Client: My target is an Arc family DNA-binding protein from Acinetobacter. The site is a mostly helical surface that mixes hydrophobic and charged side chains, and the binder is a nanobody.

Target sequence: MSDEVQFNLRIPAELKLRIAEAAKTNSRSINAEAQLRLEDSLHKPEDNLVDFESGYKTALTHASLALGRVLSEKGIEWSEIQKTALFMLDEVEKIRRTRQKK

Starting nanobody: QVQLAETGGGLVQPGGARTLSCAASESISGMFTLGWYRQAPGKPRELVAEISRRGSTTYGDSLKGRFTISRDNAANTVNLQMNNLAPEDTALYYCNAWRLRNLRIGEYWGQGTQVTVSS

Predicted complex (target, then binder):
């Protein structure tokens, strides 16, 4: 079970302000912003390989992030944004299956 | 990081049946596509079955209705029922999942379970 846990840090006040500003710009909580940045920092560019599956993941991630920004500008809260992005991906996969039957 | 663990492989006689199971280390409710693939020696990996979050399924062309994929969100597993097995079904079978997390996409594979059809 991948439950969230508390991770306490002491950081410079200016760094917290910069993360808070980034979170506001990206229309999500400070916690979500920090988590994404920590995950990105730990994601190694495995072998720097470029292939279809890597490009597909990147394109879907960009679409998901873009949807998040649009919905946040409309005042939609983070939990609903995540649910909406998941519904979008359900539809994307349905389209993919239809086009890739052969 | 999602871990996928396949079980249920082994030796089976022609005409036999077998159920493969894939257990995920995290909830599959966030996985928008789950699937089974297989790879025989010297051949490319091929789709066996996929299932969406809402239960929509797609099967590889060569299976002729002999295989059924299902998902059990309560048990956190994806299952593949295989019937009327033939030697050409001998392969390493892999579980595959695609997950949305914090608006980012991840793809995960299990290490595979061997199914060998011989008398």
């Amino acid at each position: 079970m991948s439950d969230e846990v508390q991770f306490n840090l002491r950081i410079p006040a200016e760094l917290k302000l910069r993360i808070a500003e980034a979170a506001k710009t990206n229309s999500r909580s400070i916690n979500a912003e920090a988590q994404l940045r920590l995950e990105d920092s730990l994601h190694k560019p495995e072998d720097n390989l470029v292939d279809f599956e890597s490009g597909y993941k990147t394109a879907l991630t960009h679409a998901s992030l873009a949807l998040g920004r649009v919905l946040s500008e409309k005042g939609i809260e983070w939990s609903e944004i995540q649910k909406t992005a998941l519904f979008m991906l359900d539809e994307v996969e349905k389209i993919r299956r239809t086009r890739q039957k052969k | 990081q999602v871990q996928l663990a396949e079980t249920g492989g082994g030796l089976v006689q022609p005409g036999g049946a077998r159920t493969l199971s894939c257990a995920a280390s995290e909830s599959i409710s966030g996985m928008f596509t789950l699937g089974w693939y297989r790879q025989a020696p010297g051949k490319p990996r091929e789709l066996v079955a996929e299932i969406s979050r809402r239960g929509s399924t797609t099967y590889g062309d060569s299976l002729k209705g002999r295989f059924t994929i299902s998902r059990d969100n309560a048990a956190n597993t994806v299952n593949l029922q295989m019937n009327n097995l033939a030697p050409e079904d001998t392969a390493l079978y892999y579980c595959n999942a695609w997950r949305l997390r914090n608006l980012r996409i991840g793809e995960y594979w299990g290490q595979g379970t061997q199914v060998t059809v011989s008398s």

How do they fit together?

Consultant: All the structures and outcomes here are computed, with each design judged at its predicted interface, and nothing is measured. Numbering is sequential along each chain and follows no antibody scheme.

In the binder's CDR3, Trp98, Leu100, Leu103 and Ile105 lie against a largely hydrophobic stretch of the target. CDR1 meets target Leu89 and Glu93. In CDR2, Arg53 and Arg54 reach the acidic patch at target Asp90 and Glu91, while Glu50 pairs with target Arg96 and Arg97. This design is the current lead, and each candidate is made from, and compared with, whichever design leads at the time.

Client: What does L103I in CDR3 do?

Consultant: It is predicted to bind far worse. Binder Leu103 nestles among target Ser64, Leu65, Trp78 and Ile81, with a backbone hydrogen bond to Ser64. With isoleucine, the nanobody cannot be placed reliably. The two residues are equal in size, so branching closer to the backbone may spoil the fit.

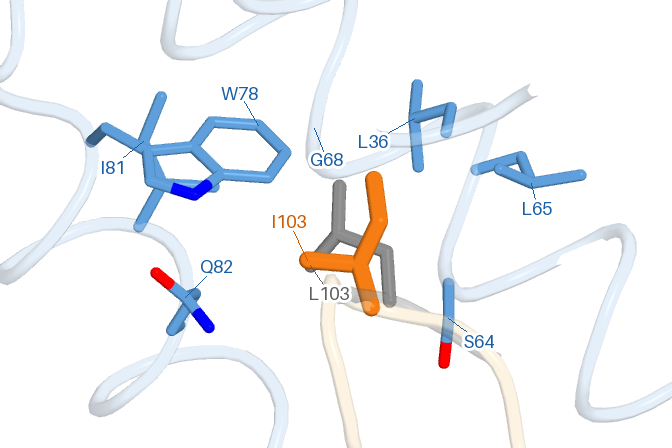
L103I near target Ser64, Leu65, Trp78 and Ile81, with the old side chain gray, the new one orange and target residues blue. Throughout, dashed lines are the polar contacts of just the one model drawn; the text goes by what most predictions agree on, which may be fewer bonds.

Client: And R101G/L103I, both in CDR3?

Consultant: This candidate is also predicted to bind far worse, with no dependable arrangement on the target. Binder Arg101 has no consistent partner in the current lead, and trading it for a flexible glycine does not rescue the isoleucine.

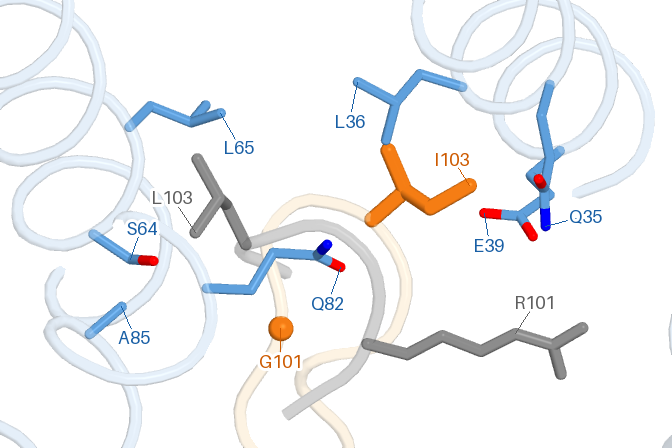
R101G/L103I overlaid on the current lead's pose, near target Glu39, Ser64 and Leu65.

Client: What about E50Y/L103Q/R104Y, across CDR2 and CDR3?

Consultant: Predicted binding is far worse, and the complex is too uncertain to show new contacts. The edits remove the charge facing target Arg96 and Arg97, put a polar amide in the leucine's hydrophobic niche, and replace the arginine resting on target Thr61. Their effects cannot be separated.

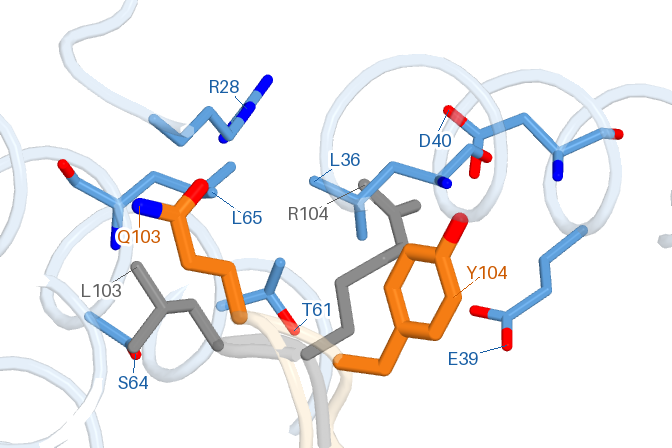
L103Q/R104Y overlaid on the current lead's pose, near target Asp40, Thr61, Ser64 and Leu65.

Client: How does S52D/S56N/L103G fare?

Consultant: It is predicted to bind far worse, without a trustworthy placement. The two CDR2 serines only graze target Arg97, whereas glycine deletes the side chain lying against target Trp78 and Ile81. That deletion is the likeliest cause, though it is not isolated here.

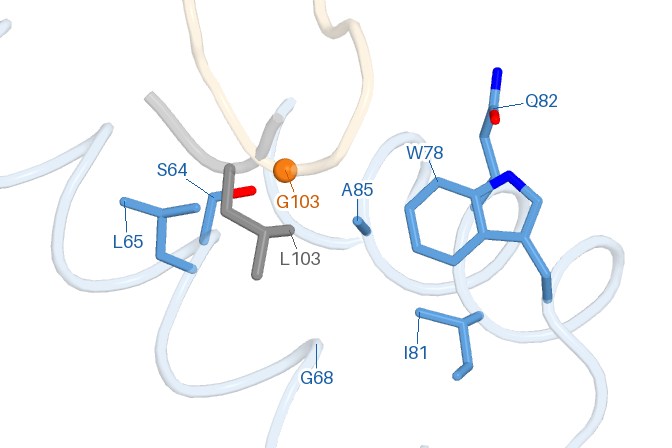
L103G among target Ser64, Leu65, Trp78 and Ile81.

Client: And L103S alone?

Consultant: Again the prediction is far worse binding, and no clear complex emerges. Serine is small and polar, so it probably cannot cover the nonpolar surface of target Leu65, Trp78 and Ile81 as leucine does.

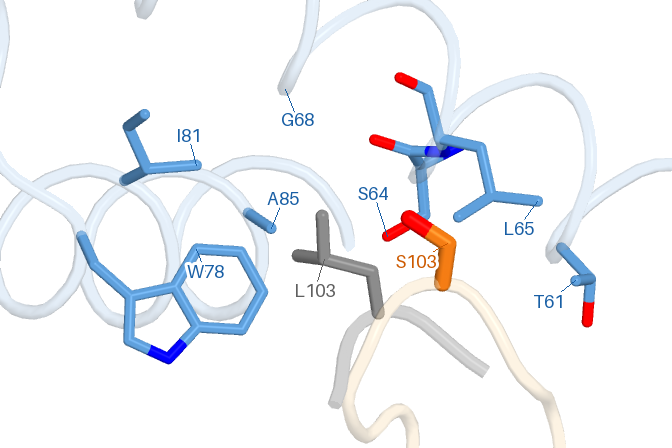
L103S overlaid on the current lead's pose, near target Leu65, Trp78 and Ile81.

Client: What happens with S52N/R53Y/E107I, in CDR2 and CDR3?

Consultant: It is predicted to bind about as well, so the current lead stays. Binder Tyr53 still lies against target Leu86 and Asp90, with a hydrogen bond replacing the salt bridge to Asp90. Binder Asn52 brushes target Glu93 instead of Arg97. Binder Ile107 removes a negative charge near target Glu53 and touches both Glu53 and Lys57.

The nanobody also shifts. Among other changes, its Trp109 gains a hydrogen bond to target Glu53, while its Thr33 and Glu50 lose their bonds to target Glu93 and Arg96, respectively. The gains and losses plausibly cancel.

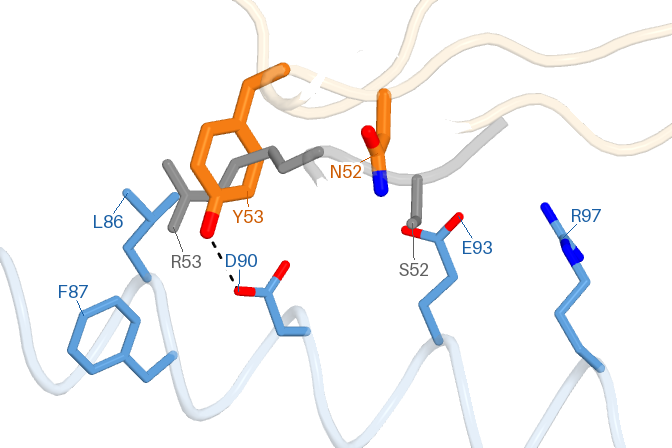
S52N/R53Y beside target Leu86, Asp90, Glu93 and Arg97.

Client: What about E26W/L103I, which brings in CDR1?

Consultant: That pair is predicted to bind far worse, and its position is unresolved. Binder Glu26 has no lasting contact to lose, and L103I does comparable damage alone, so this says little about the tryptophan.

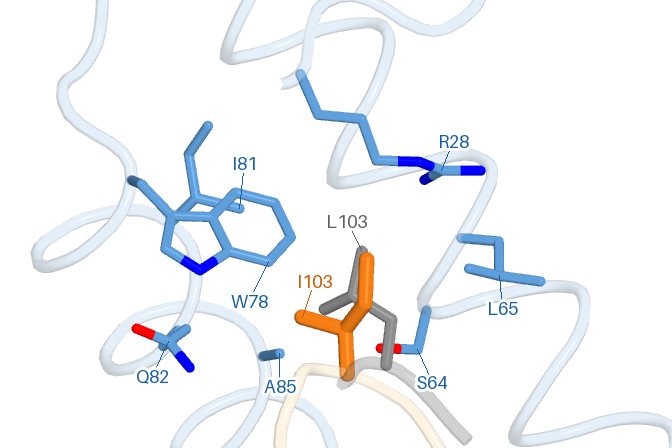
L103I surrounded by target Ser64, Leu65, Trp78 and Ile81.

Client: And R53F/L100F/N102I?

Consultant: Binding is predicted to be far worse, with no reliable docking. In the current lead, binder Arg53 pairs with target Asp90, binder Leu100 sits against target Ala85, Leu86 and Leu89, and binder Asn102 skims target Trp78 and Gln82. A rigid ring at position 100 might crowd that helix, but any of the edits could contribute.

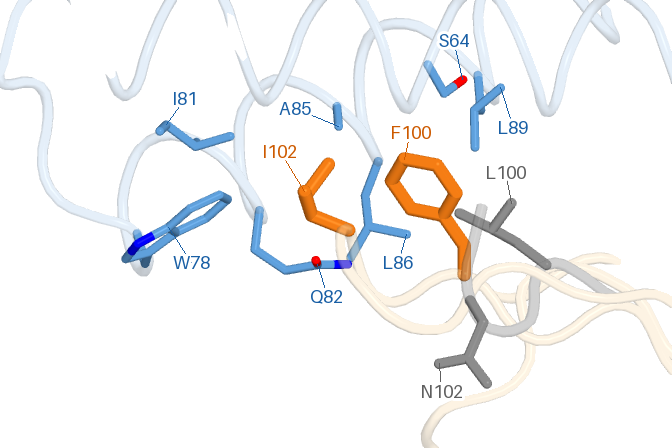
L100F/N102I near target Trp78, Gln82, Ala85, Leu86 and Leu89.

Client: How about S52H/R104Y/I105V?

Consultant: This candidate is predicted to bind better and becomes the current lead, carrying all three edits forward. Where binder Arg104 meets only target Thr61, Tyr104 also reaches target Glu39, Asp40, His43 and Leu65, and hydrogen bonds to Asp40. A broad ring with a polar tip suits such a mixed surface.

Binder His52 settles against target Glu93 and Arg97, where serine makes only glancing contact. The smaller binder Val105 gives up packing against target Thr61 and Leu89, but keeps Lys57, Leu60 and the backbone hydrogen bond to Thr61. Target Arg97 gains contact with binder Thr58 and loses its salt bridge to binder Glu50. The tyrosine offers a tempting explanation, but the credit belongs to the set.

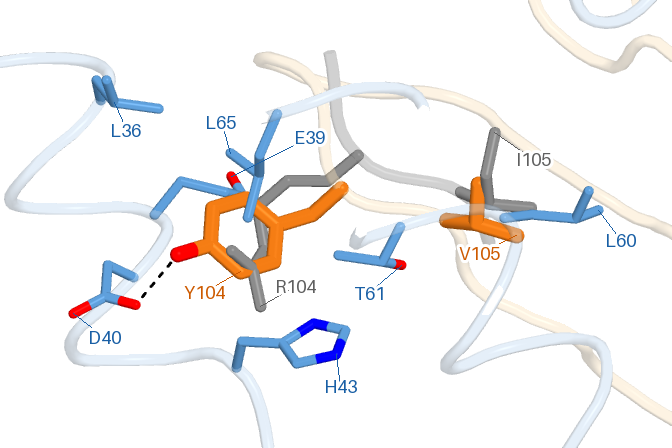
R104Y/I105V with target Glu39, Asp40, His43, Leu60, Thr61 and Leu65.

Client: What does S27N/R53K/Y104H do, with an edit in each CDR?

Consultant: It is predicted to bind worse. Binder His104 keeps target Thr61 and Leu65 but loses Glu39, Asp40 and His43. Binder Lys53 has a backbone hydrogen bond to target Asp90 in place of a salt bridge and no longer meets Phe87, while binder Asn27 drops a faint contact with target Asp3. The binder's framework gains contacts with target Arg97, but bonds to target Glu93 and Arg96 disappear. The shorter reach of histidine may be part of the cost.

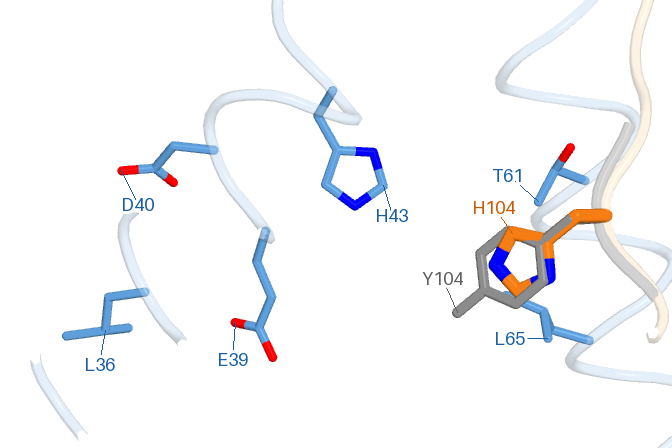
Y104H near target Glu39, Asp40, His43, Thr61 and Leu65.

Client: And T58Y in CDR2?

Consultant: Predicted binding is better, making this the current lead. Binder Tyr58 keeps threonine's contact with target Arg97 and extends to Lys101. An aromatic ring can lie along the long stems of these basic residues, which may explain the gain. Elsewhere, binder Tyr37 hydrogen bonds to target Arg97 and CDR1 adds contacts, although binder Arg53 loses its salt bridge with target Asp90.

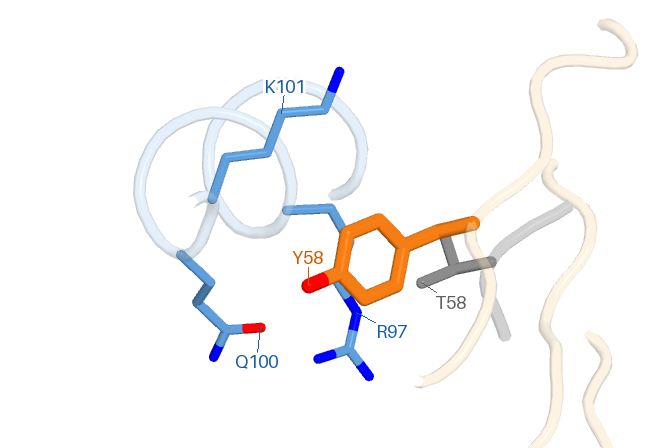
T58Y alongside target Arg97, Gln100 and Lys101.

Client: What about V105E in CDR3?

Consultant: It is predicted to bind far worse, and no convincing complex remains. Binder Val105 rests against target Lys57 and Leu60. Glutamate might seem a good partner for the lysine, but burying a charge beside the leucine probably costs more than the pairing offers.

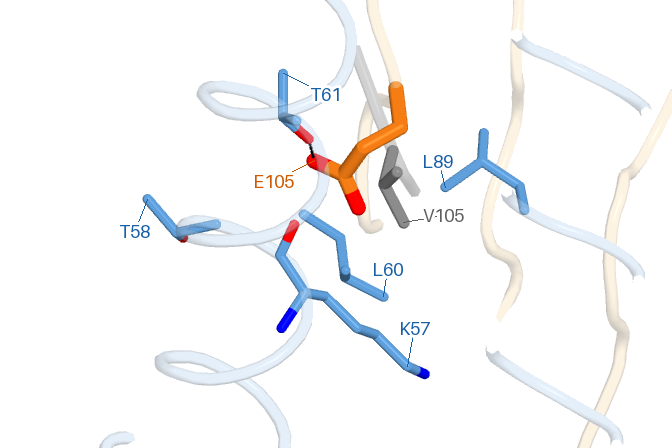
V105E near target Lys57, Leu60, Thr61 and Leu89.

Client: How does E50Q/W98Q compare?

Consultant: Far worse binding is predicted, with the placement uncertain. In the current lead, binder Glu50 forms salt bridges with target Arg96 and Arg97 despite the nearby target Glu93, and binder Trp98 leans on target Tyr56 and Lys57. The glutamines remove both a charge and a large ring, and either loss could matter.

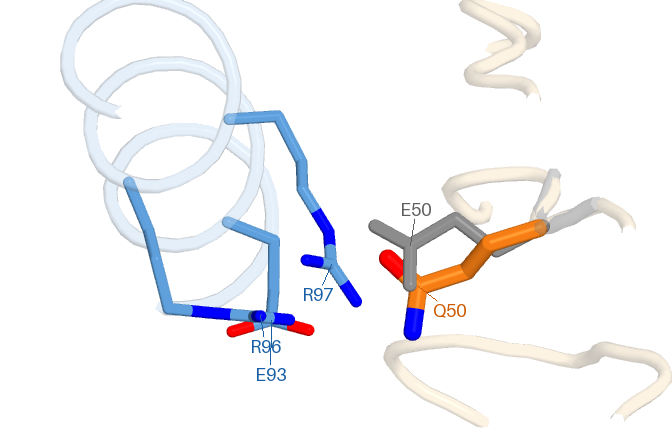
E50Q overlaid on the current lead's pose, near target Glu93, Arg96 and Arg97.

Client: And R54F/V105E?

Consultant: This too is predicted to bind far worse and has no settled position. Binder Arg54 lies along target Phe87 and Asp90 and forms a salt bridge with Glu91, which phenylalanine cannot do. However, V105E alone is enough for such a result, so the effect of R54F stays unclear.

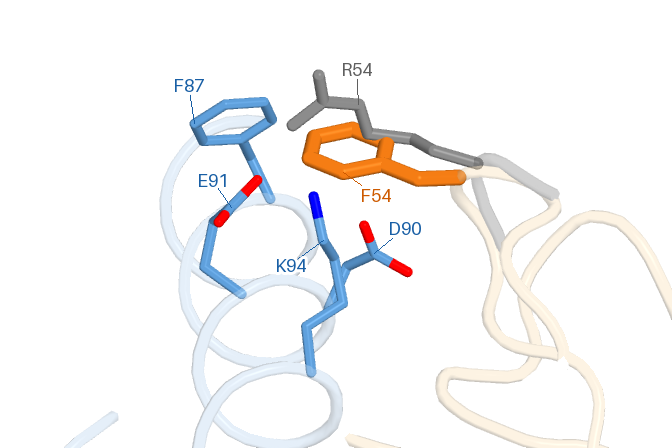
R54F overlaid on the current lead's pose, near target Phe87, Asp90 and Glu91.

Client: What happens with Y58F/E107G?

Consultant: The pair is predicted to bind far worse, without a credible bound arrangement. Binder position 58, beside target Arg97 and Lys101, loses only a hydroxyl. Binder Glu107 touches target Glu53, so removing it loses a contact but should also ease repulsion. The contacts do not explain so large a drop, though glycine might loosen CDR3.

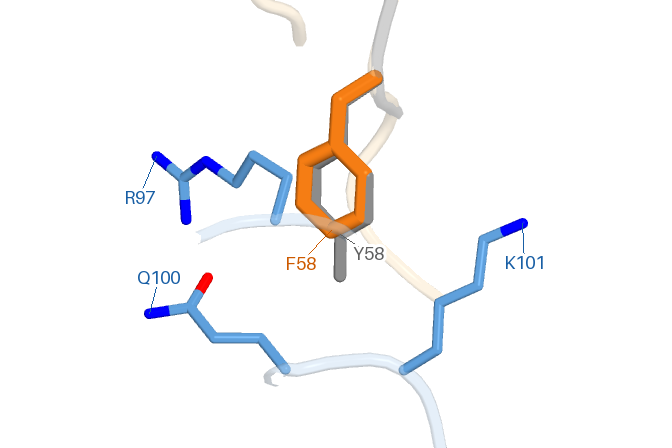
Y58F overlaid on the current lead's pose, near target Arg97, Gln100 and Lys101.

Client: And R53W/Y58F, both in CDR2?

Consultant: It is predicted to bind better and becomes the current lead. Binder Trp53 keeps arginine's contacts with target Leu86 and Asp90, including the backbone hydrogen bond, and adds Phe87, a natural neighbor for a large ring. Binder Phe58 stays on target Arg97 and trades Lys101 for Lys94. Meanwhile, binder Phe32 leaves target Leu86, and binder Leu103 loses its hydrogen bond to target Ser64.

Neither edit earns the credit alone. Still, Phe58 is tolerated here, which casts suspicion on E107G in the previous candidate.

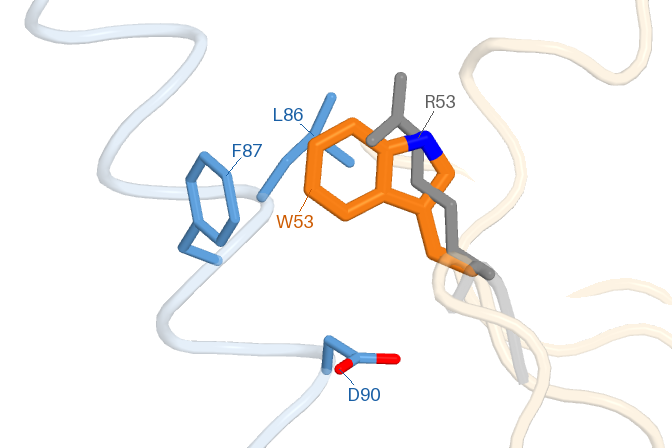
R53W beside target Leu86, Phe87 and Asp90.

Client: Which design is best overall?

Consultant: The one carrying S52H/R53W/T58F/R104Y/I105V. It is predicted to bind far better than the starting nanobody, and its interface is modelled with confidence.

Final nanobody: QVQLAETGGGLVQPGGARTLSCAASESISGMFTLGWYRQAPGKPRELVAEIHWRGSTFYGDSLKGRFTISRDNAANTVNLQMNNLAPEDTALYYCNAWRLRNLYVGEYWGQGTQVTVSS

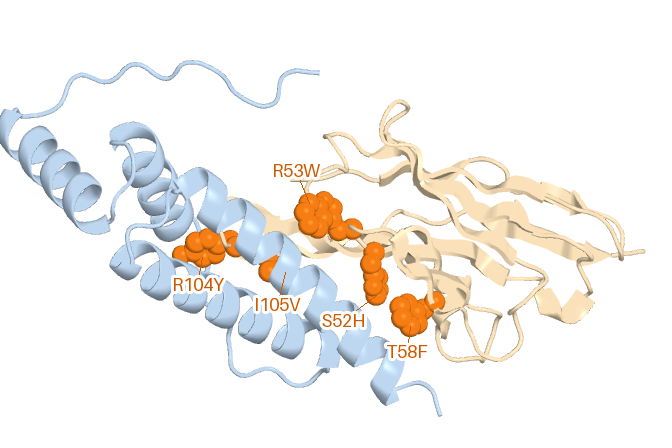
The whole final complex, with the target pale blue, the binder pale orange and side chains that differ from the start as orange spheres.

Client: So what does this target want from a binder?

Consultant: The predictions favor a closely fitting hydrophobic CDR3. The clearest case is leucine at binder position 103, against target Leu65, Trp78 and Ile81. Around it sit binder Trp98, Leu100 and a valine or isoleucine at 105, although positions 98 and 100 are never edited alone.

The favored designs also carry aromatic side chains: binder Tyr104 reaching target Asp40, binder His52 on target Glu93, binder Trp53 over target Leu86 and Phe87, and a ring at binder position 58 along target Arg97. Of these gains, only T58Y is shown by a single edit. The same designs retain binder Glu50 and Arg54, facing opposite charges on the target.

The predictions argue against reshaping or shrinking binder Leu103 and against glutamate at 105. More tentatively, they disfavor glycine at 107, histidine at 104, extra bulk at 100, and losing Glu50 and Trp98 together.